Biochemist: The target is a DUF3887 domain-containing protein from Shimia, possibly just one domain of it: MIKTLFKVSSLVVFAALAPMAATAQEETKIGPRETYNEAREEMDALIKQRRLGDAIRMFESLGQPDNKELAALDTKMRVLYKTDFTDVALIRSEIHKNGFRQEIIGYWNDEQYLYVYLLMHTVNNRPRLLNFRFDADFHALNMLF

The starting design is a 90-residue minibinder: GEIIDLSFRIDESLADDPNLLTLEDLERIMLETDDPIYTFQVEPDGDVYRIEGIIDQVSIRPASDSEDNGNRPTVYDVTLRMEEFSEVEL

Structure prediction before any mutation:
């Protein structure tokens, strides 16, 4: 059985890209997508435990994070959500020129839903967190695009 | 230049195929600071067309038939927004 990857309304794209993967293999650095994926795995594990402040602390951000505000966020999360989240899914990702990225990620359990919006800027293969928002209302976050 | 949207799928289980575009490739492209011209081949009716331009934006969503509902779907629906290469007026 051959899986069809494309339909008539979808274009088959074969790109003549520079062979970047071949030149990067001798360094110990992982690529920017893999770097982001690893950070997201750690962030998702923290958010599933309702530890949003700890998740924000993972990222270098412009300006100094206030540790009291981040700890208060974790306390607020435990008031708003009764149990940890069991599931996570990427809902939307937009990657812009010059390394800017916007994402909405959904977290849920049997009772409640949480949506997280990220605005990030990657500089020298390191993601900076510019804006972190969360809401139970998906529409409130989707409007930020 | 005209704005063109190219839509296709990326199956991350095929990432080892050097002939296929990956999310890593797109991430590296969007980190570039000069505006390089990229060429894509498309086959909408069996004939090969070439589209050349600057990639302005990449939109990524999990594909509806991807069985991985975690934070790393296996299959993604991808749209590239391109500014097509054209002659300058005035």
């Amino acid at each position: 059985m051959i899986k069809t990857l494309f339909k008539v309304s979808s274009l088959v794209v074969f790109a003549a890209l520079a062979p970047m993967a071949a030149t990067a293999q001798e360094e110990t650095k992982i690529g920017p997508r893999e770097t982001y994926n690893e950070a997201r795995e750690e962030m998702d594990a923290l958010i599933k435990q309702r530890r949003l402040g700890d998740a924000i602390r993972m990222f270098e951000s412009l300006g100094q994070p206030d540790n009291k505000e981040l700890a208060a966020l974790d306390t607020k999360m435990r008031v708003l959500y009764k149990t940890d989240f069991t599931d996570v899914a990427l809902i939307r990702s937009e990657i812009h020129k010059n390394g800017f990225r916007q994402e909405i990620i959904g977290y849920w359990n049997d009772e409640q839903y949480l949506y997280v919006y990220l605005l990030m800027h990657t500089v020298n293969n390191r993601p900076r967190l510019l804006n972190f928002r969360f809401d139970a209302d998906f529409h409130a976050l989707n409007m930020l695009f | 230049g005209e704005i063109i949207d190219l839509s296709f799928r990326i199956d991350e289980s095929l990432a080892d195929d050097p002939n296929l575009l990956t999310l890593e490739d797109l991430e590296r492209i969007m980190l570039e600071t000069d505006d390089p011209i990229y060429t894509f081949q498309v086959e909408p009716d069996g004939d090969v067309y070439r589209i050349e331009g600057i990639i302005d934006q990449v939109s990524i969503r999990p594909a509806s038939d991807s069985e991985d509902n975690g934070n790393r779907p296996t299959v993604y629906d991808v749209t590239l927004r391109m500014e097509e290469f054209s002659e300058v007026e005035l």

How does it sit?

Structural biologist: All the structures and binding effects here are computed predictions, not measurements. The binder's third strand pairs with a target strand, V58 and I60 making backbone hydrogen bonds to target I95 and S93. On the binder's first helix, E24 hydrogen-bonds to the backbone of target R33 and E34, E27 forms salt bridges with target R33 and R101, and M30 lies against target I95, H96 and K97. Its first two strands touch the target's N-terminal loop.

Biochemist: Quick check on E24D with R72F: predicted gain, loss, or wash?

Structural biologist: A wash, so the starting design remains our baseline. The shorter D24 keeps the hydrogen bond to target R33 but loses the one to E34. In a binder loop, F72 trades a salt bridge with target E41 for packing against R40 and E41, still touching N37. The pose also shifts, and the two effects can't be separated.

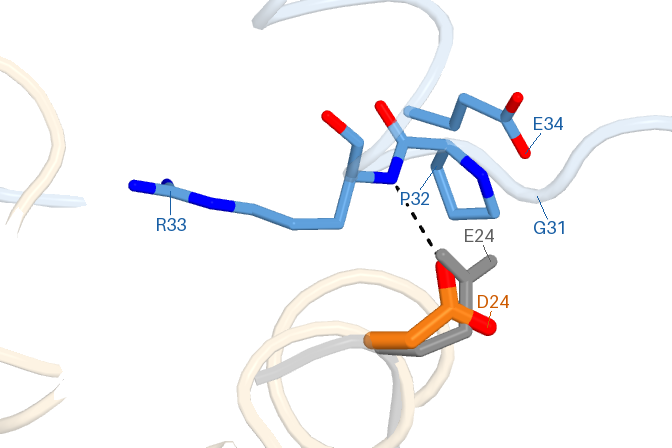
E24D beside target G31, P32, R33 and E34, with the old binder laid onto the new pose, the old side chain gray, the new orange and target residues blue. Each close-up shows one of several predicted models, with close polar atoms joined by dashes; some don't hold up in repeat predictions, and the text doesn't count them.

Biochemist: I need something at least as good as the baseline. Does I60L with E87F clear that bar?

Structural biologist: Yes, it is predicted to surpass it, and becomes the baseline. L60 keeps the backbone bond to target S93 and packs there instead of against I95. On the fourth strand, E87 had no stable contact, whereas F87 meets target F6, plausibly a favorable aromatic pairing. The first strand also gains contacts, including a backbone bond from S7 to target V8. Either change could be responsible.

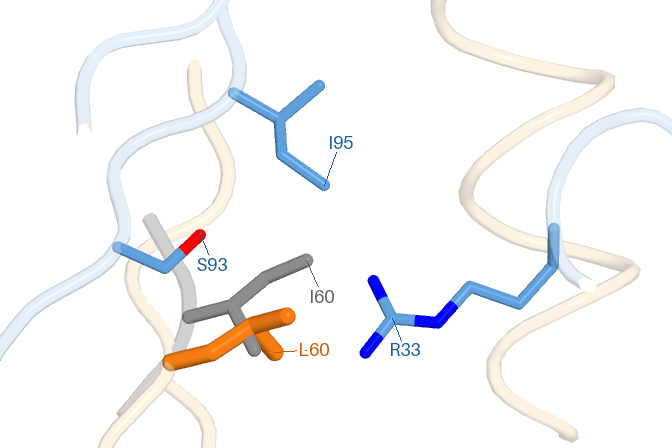
I60L with target R33, S93 and I95.

Biochemist: Is predicted binding diminished with E27T and L80K?

Structural biologist: Yes, greatly, and no reliable pose emerges. Threonine is short and neutral, so it probably can't replace E27's contacts with target R33 and R101. L80 had no lasting target contact, but a charge there might disturb the binder's own fold.

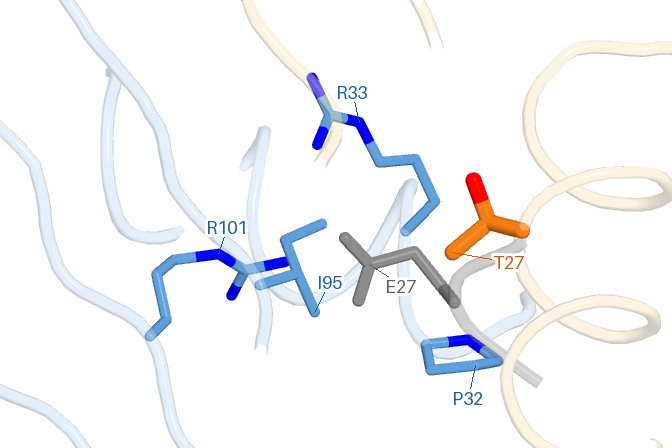
E27T laid onto the earlier design's pose, near target P32, R33, I95 and R101.

Biochemist: Are D56S and P62F tolerated without loss of affinity?

Structural biologist: No, predicted affinity drops sharply. Both sit on the third strand. S56 gives up the aspartate's salt bridge with target K97, and F62 only grazes target L90, where proline packed. The compact proline may fit better than a large aromatic ring, though this pair doesn't isolate that.

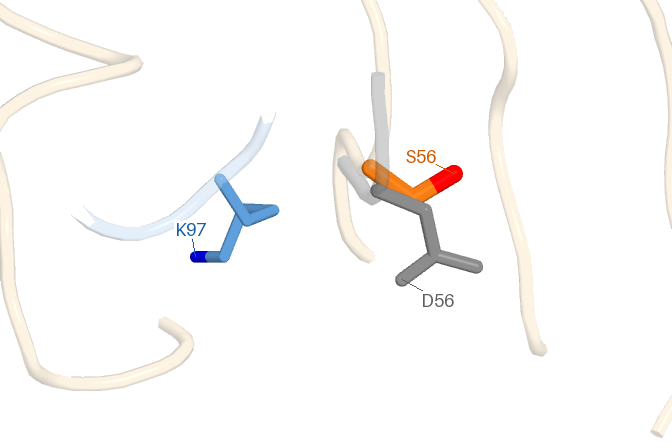
D56S with target K97.

Biochemist: Do E27W and L31S give better affinity than the baseline?

Structural biologist: No, modelled affinity is about equal, so neither is kept. W27 loses both salt bridges but spreads across target P32, R33, Y36, I95 and R101. S31 abandons leucine's packing against target P32 and T122. Tryptophan's broad ring, which can lie against arginines, may compensate for those losses.

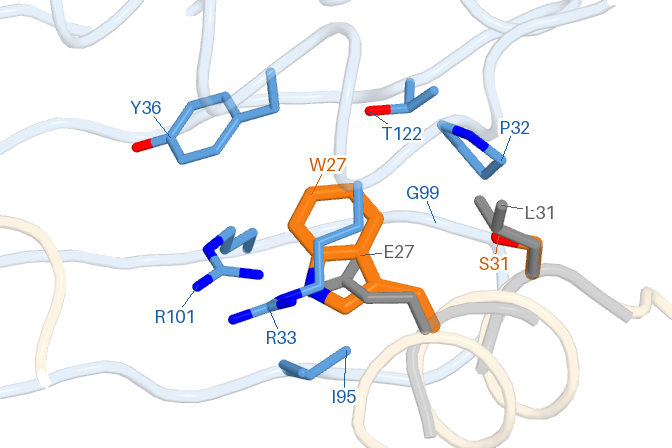
E27W and L31S among target P32, R33, Y36, I95, G99, R101 and T122.

Biochemist: And F8I: gain, loss, or wash?

Structural biologist: A predicted wash, and the baseline stays. This first-strand side chain moves from target V8 to F14. Exchanging one hydrophobic partner for another suggests that the target's loop can accommodate either shape.

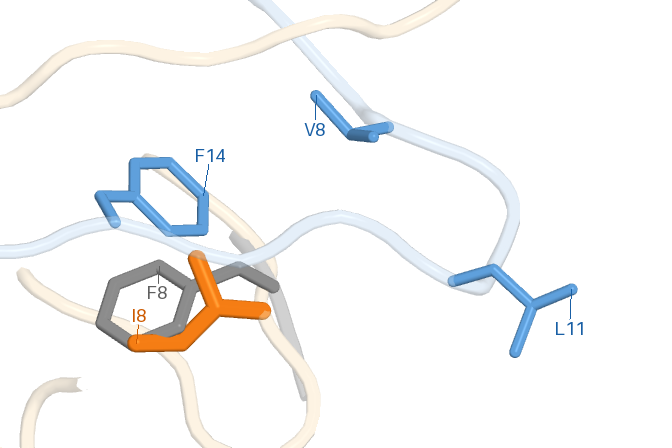
F8I with target V8, L11 and F14.

Biochemist: Does the variant with S7I and Y76Q at least match the baseline?

Structural biologist: No, it falls short in the predictions. I7 rests against target K7 but lacks serine's backbone bonds to F6 and V8. On the fourth strand, the shorter Q76 loses tyrosine's hydrogen bond to target R33. Either loss could matter.

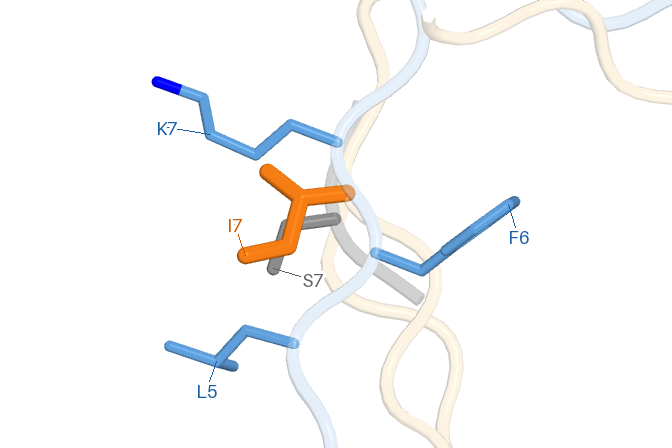
S7I with target L5, F6 and K7.

Biochemist: Do S7D and F8L diminish binding?

Structural biologist: No, computed binding is about the same, and neither is adopted. D7 loses those same backbone bonds and merely brushes target S10, while L8 loses phenylalanine's contact with target V8. This stretch of the first strand therefore seems dispensable, which casts some suspicion on Y76Q in the previous variant.

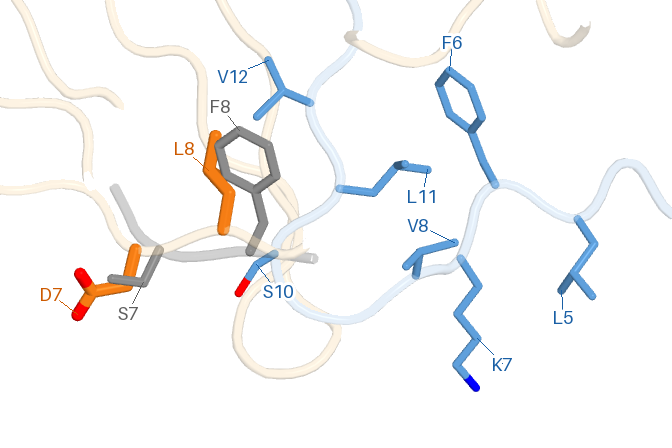
S7D and F8L with target L5, F6, K7, V8, S10, L11 and V12.

Biochemist: Is M30I tolerated?

Structural biologist: No, much of the predicted affinity is lost. M30 packs along target I95, H96 and K97 and makes backbone hydrogen bonds with N98 and G99. I30 retains only the contact with target I95. Isoleucine branches next to the backbone and lacks methionine's flexible reach, so it probably keeps the helix from seating closely.

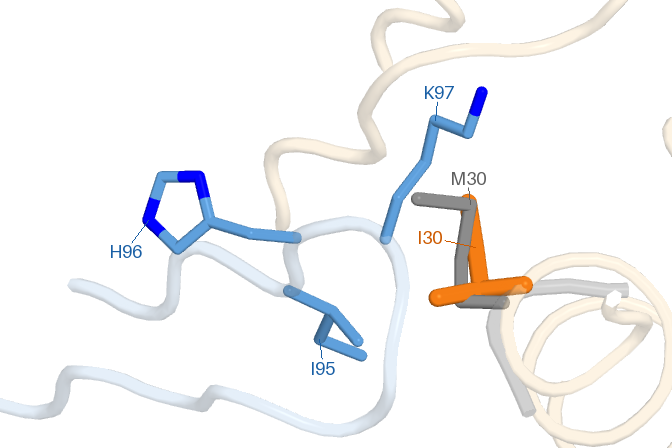
M30I with target I95, H96 and K97.

Biochemist: Does E27K with L31F improve on the baseline's affinity?

Structural biologist: No, expected affinity is far poorer, with no dependable pose. Lysine would put a positive charge where glutamate paired with target R33 and R101, so repulsion is plausible. Phenylalanine might also crowd leucine's place against target P32 and T122.

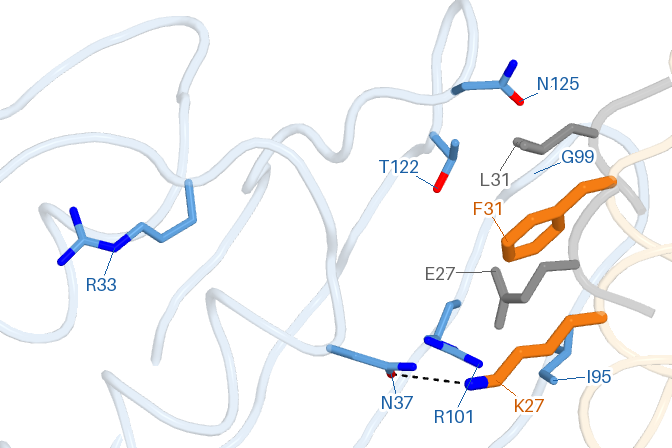
E27K and L31F with target R33, N37, I95, G99, R101, T122 and N125.

Biochemist: F40H with R72Q: is that a gain, a loss, or a wash?

Structural biologist: A predicted loss. On the second strand, the more polar H40 loses phenylalanine's hydrophobic contact with target V13. Q72 gives up arginine's salt bridges with target E34 and E41 and offers little packing in return. The pose shifts too, and binder D35 loses its salt bridge with target K97.

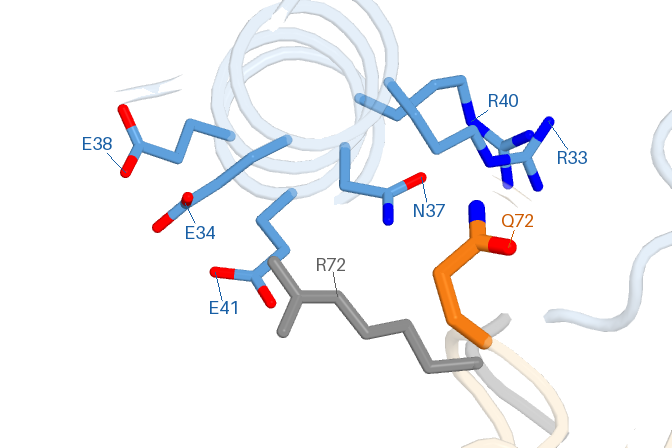
R72Q with target R33, E34, N37, E38, R40 and E41.

Biochemist: Is the variant with E27D and D56L at least as good as the baseline?

Structural biologist: Yes, it is predicted to be better, and both changes join the baseline. D27 keeps the salt bridges with target R33 and R101 on a shorter side chain. L56 loses the bridge to target K97 and hardly contacts it, while binder V58 gains packing against target I95. A less flexible acid may cost less to hold in place, but the contacts don't clearly explain the gain. Since the bridge at binder position 56 looks expendable, P62F becomes the likelier cause of the earlier drop.

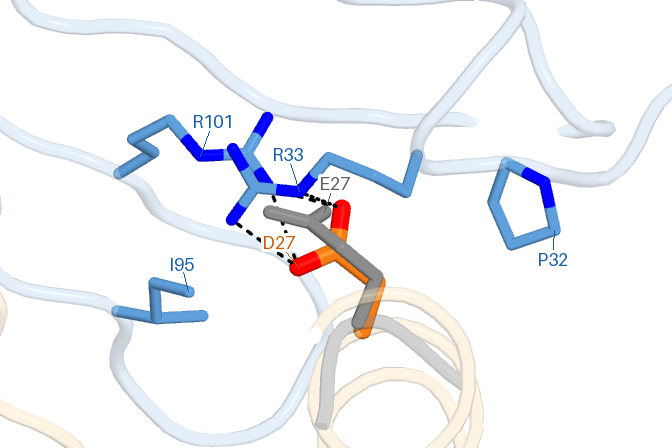
E27D with target P32, R33, I95 and R101.

Biochemist: Is binding weakened by E24D with L60F?

Structural biologist: Yes, in the model it is. D24 again loses the hydrogen bond to target E34, along with packing against G31. F60 touches more than leucine did, reaching target R33, L90 and I95, but binder V58 loses its packing on target I95 and binder S59 its hydrogen bond to target E94. The ring may disturb the neighboring strand contacts.

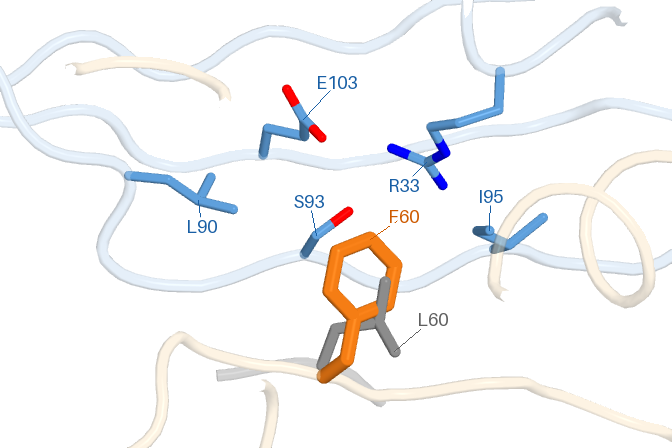
L60F with target R33, L90, S93, I95 and E103.

Biochemist: Can the binder take Q41Y without losing affinity?

Structural biologist: Yes, predicted affinity is essentially unchanged, so the baseline stands. Q41, on the second strand, lay against target F14, while Y41 finds no consistent partner and the pose shifts. That loop contact apparently contributes little.

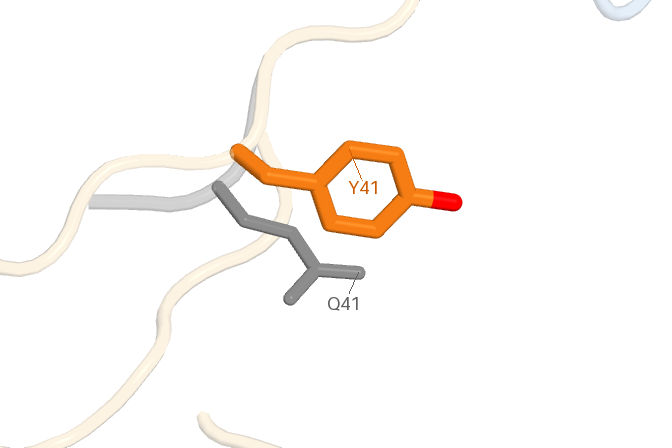
Q41Y, with the old binder laid onto the new pose and no target residue close enough to draw.

Biochemist: Does R72F alone give better affinity than the baseline?

Structural biologist: Yes, better predicted affinity, and it is carried forward. The salt bridges to target E34 and E41 go, and the ring lies along the target helix at N37, R40 and E41, probably covering the nonpolar parts of those side chains. Binder N71 also gains packing against target V88. The earlier wash could mean that E24D offset this benefit, although the baseline differed then.

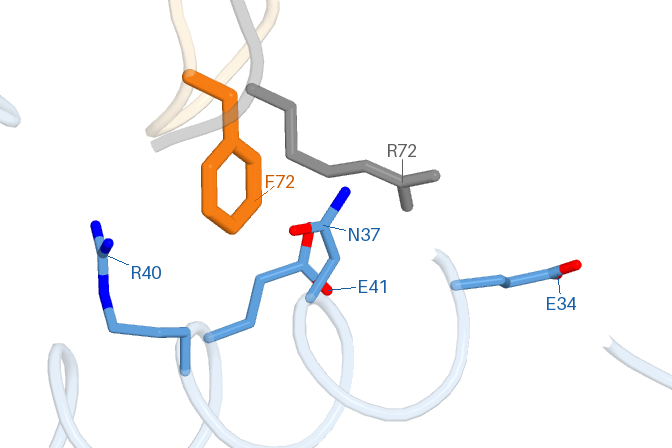
R72F with target E34, N37, R40 and E41.

Biochemist: Quick check on I4V with Q57K: gain, loss, or wash?

Structural biologist: A computed wash, and neither is kept. I4 only skimmed target L5, and V4 has no regular contact. K57 replaces glutamine's hydrogen bond to target E94 with a salt bridge and still lies against H96. The cost of stripping water from the charges may cancel their attraction.

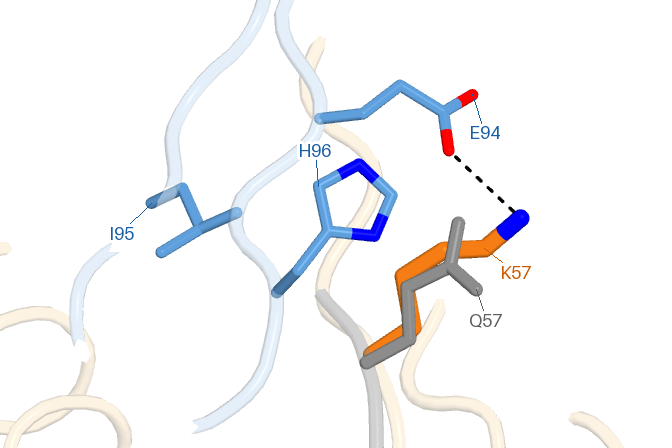
Q57K with target E94, I95 and H96.

Biochemist: Does D5I with P62I clear the baseline's bar?

Structural biologist: No, it is predicted to fall far short. I5 still packs against target L5 and adds a backbone bond to F6, and the second strand gains backbone bonds to the same target loop. But I62 scarcely reaches target L90. Both variants that replace P62 fare very poorly, which implicates the proline, though neither isolates it.

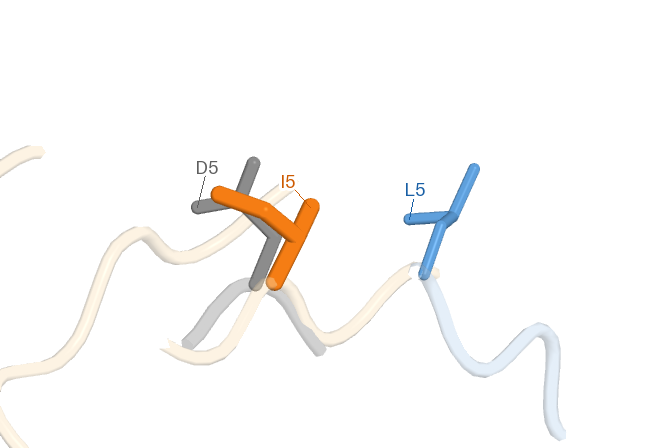
D5I with target L5.

Biochemist: Is binding diminished with E43Q?

Structural biologist: No, it is predicted to be about the same, and the baseline holds. E43, in a binder loop, has no persistent target contact, and Q43 only brushes target S10 and L11. The charge there seems unimportant.

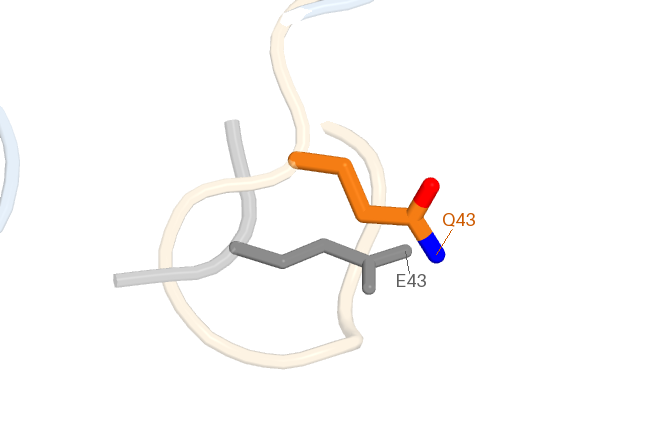
E43Q, with no target residue near enough to draw.

Biochemist: Which design comes out best overall?

Structural biologist: The one carrying E27D, D56L, I60L, R72F and E87F. It is predicted to bind far better than the start, with a confidently modelled interface: GEIIDLSFRIDESLADDPNLLTLEDLDRIMLETDDPIYTFQVEPDGDVYRIEGIILQVSLRPASDSEDNGNFPTVYDVTLRMEEFSFVEL

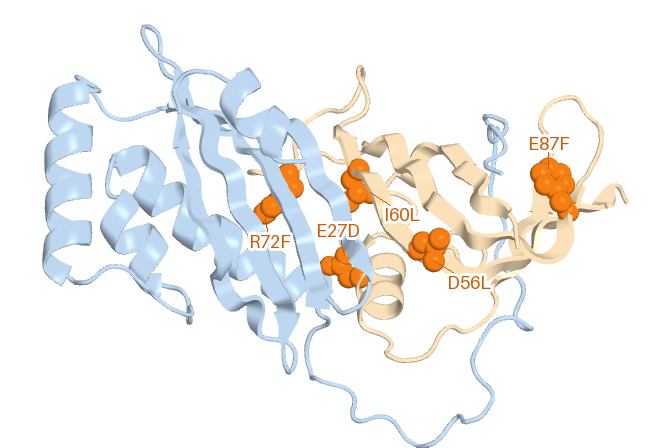
The final complex, with the target pale blue, the binder pale orange and side chains that differ from the start as orange spheres.

Biochemist: So what does this target want from a binder?

Structural biologist: The predictions favor a helix and a strand working together. On the binder's helix, the clearest case is flexible M30 against target I95 through K97. Position 27 suits an acid facing target R33 and R101, although tryptophan held level alongside L31S. Glutamate seems preferable at binder position 24, where it reaches the backbone of target E34.

On the binder's third strand, they favor backbone pairing with target S93 and I95, apparently with leucine at 60 and proline at 62 against target L90. Binder position 72 prefers phenylalanine to arginine against the target helix, and F87 may help by meeting target F6.

They argue against isoleucine at binder position 30 and, less certainly because the changes were paired, against lysine or threonine at 27, phenylalanine at 60, and replacing P62, F40 or Y76. Contacts with the target's N-terminal loop come and go with no consistent effect, so the predictions favor preserving the helix and strand contacts over adding more there.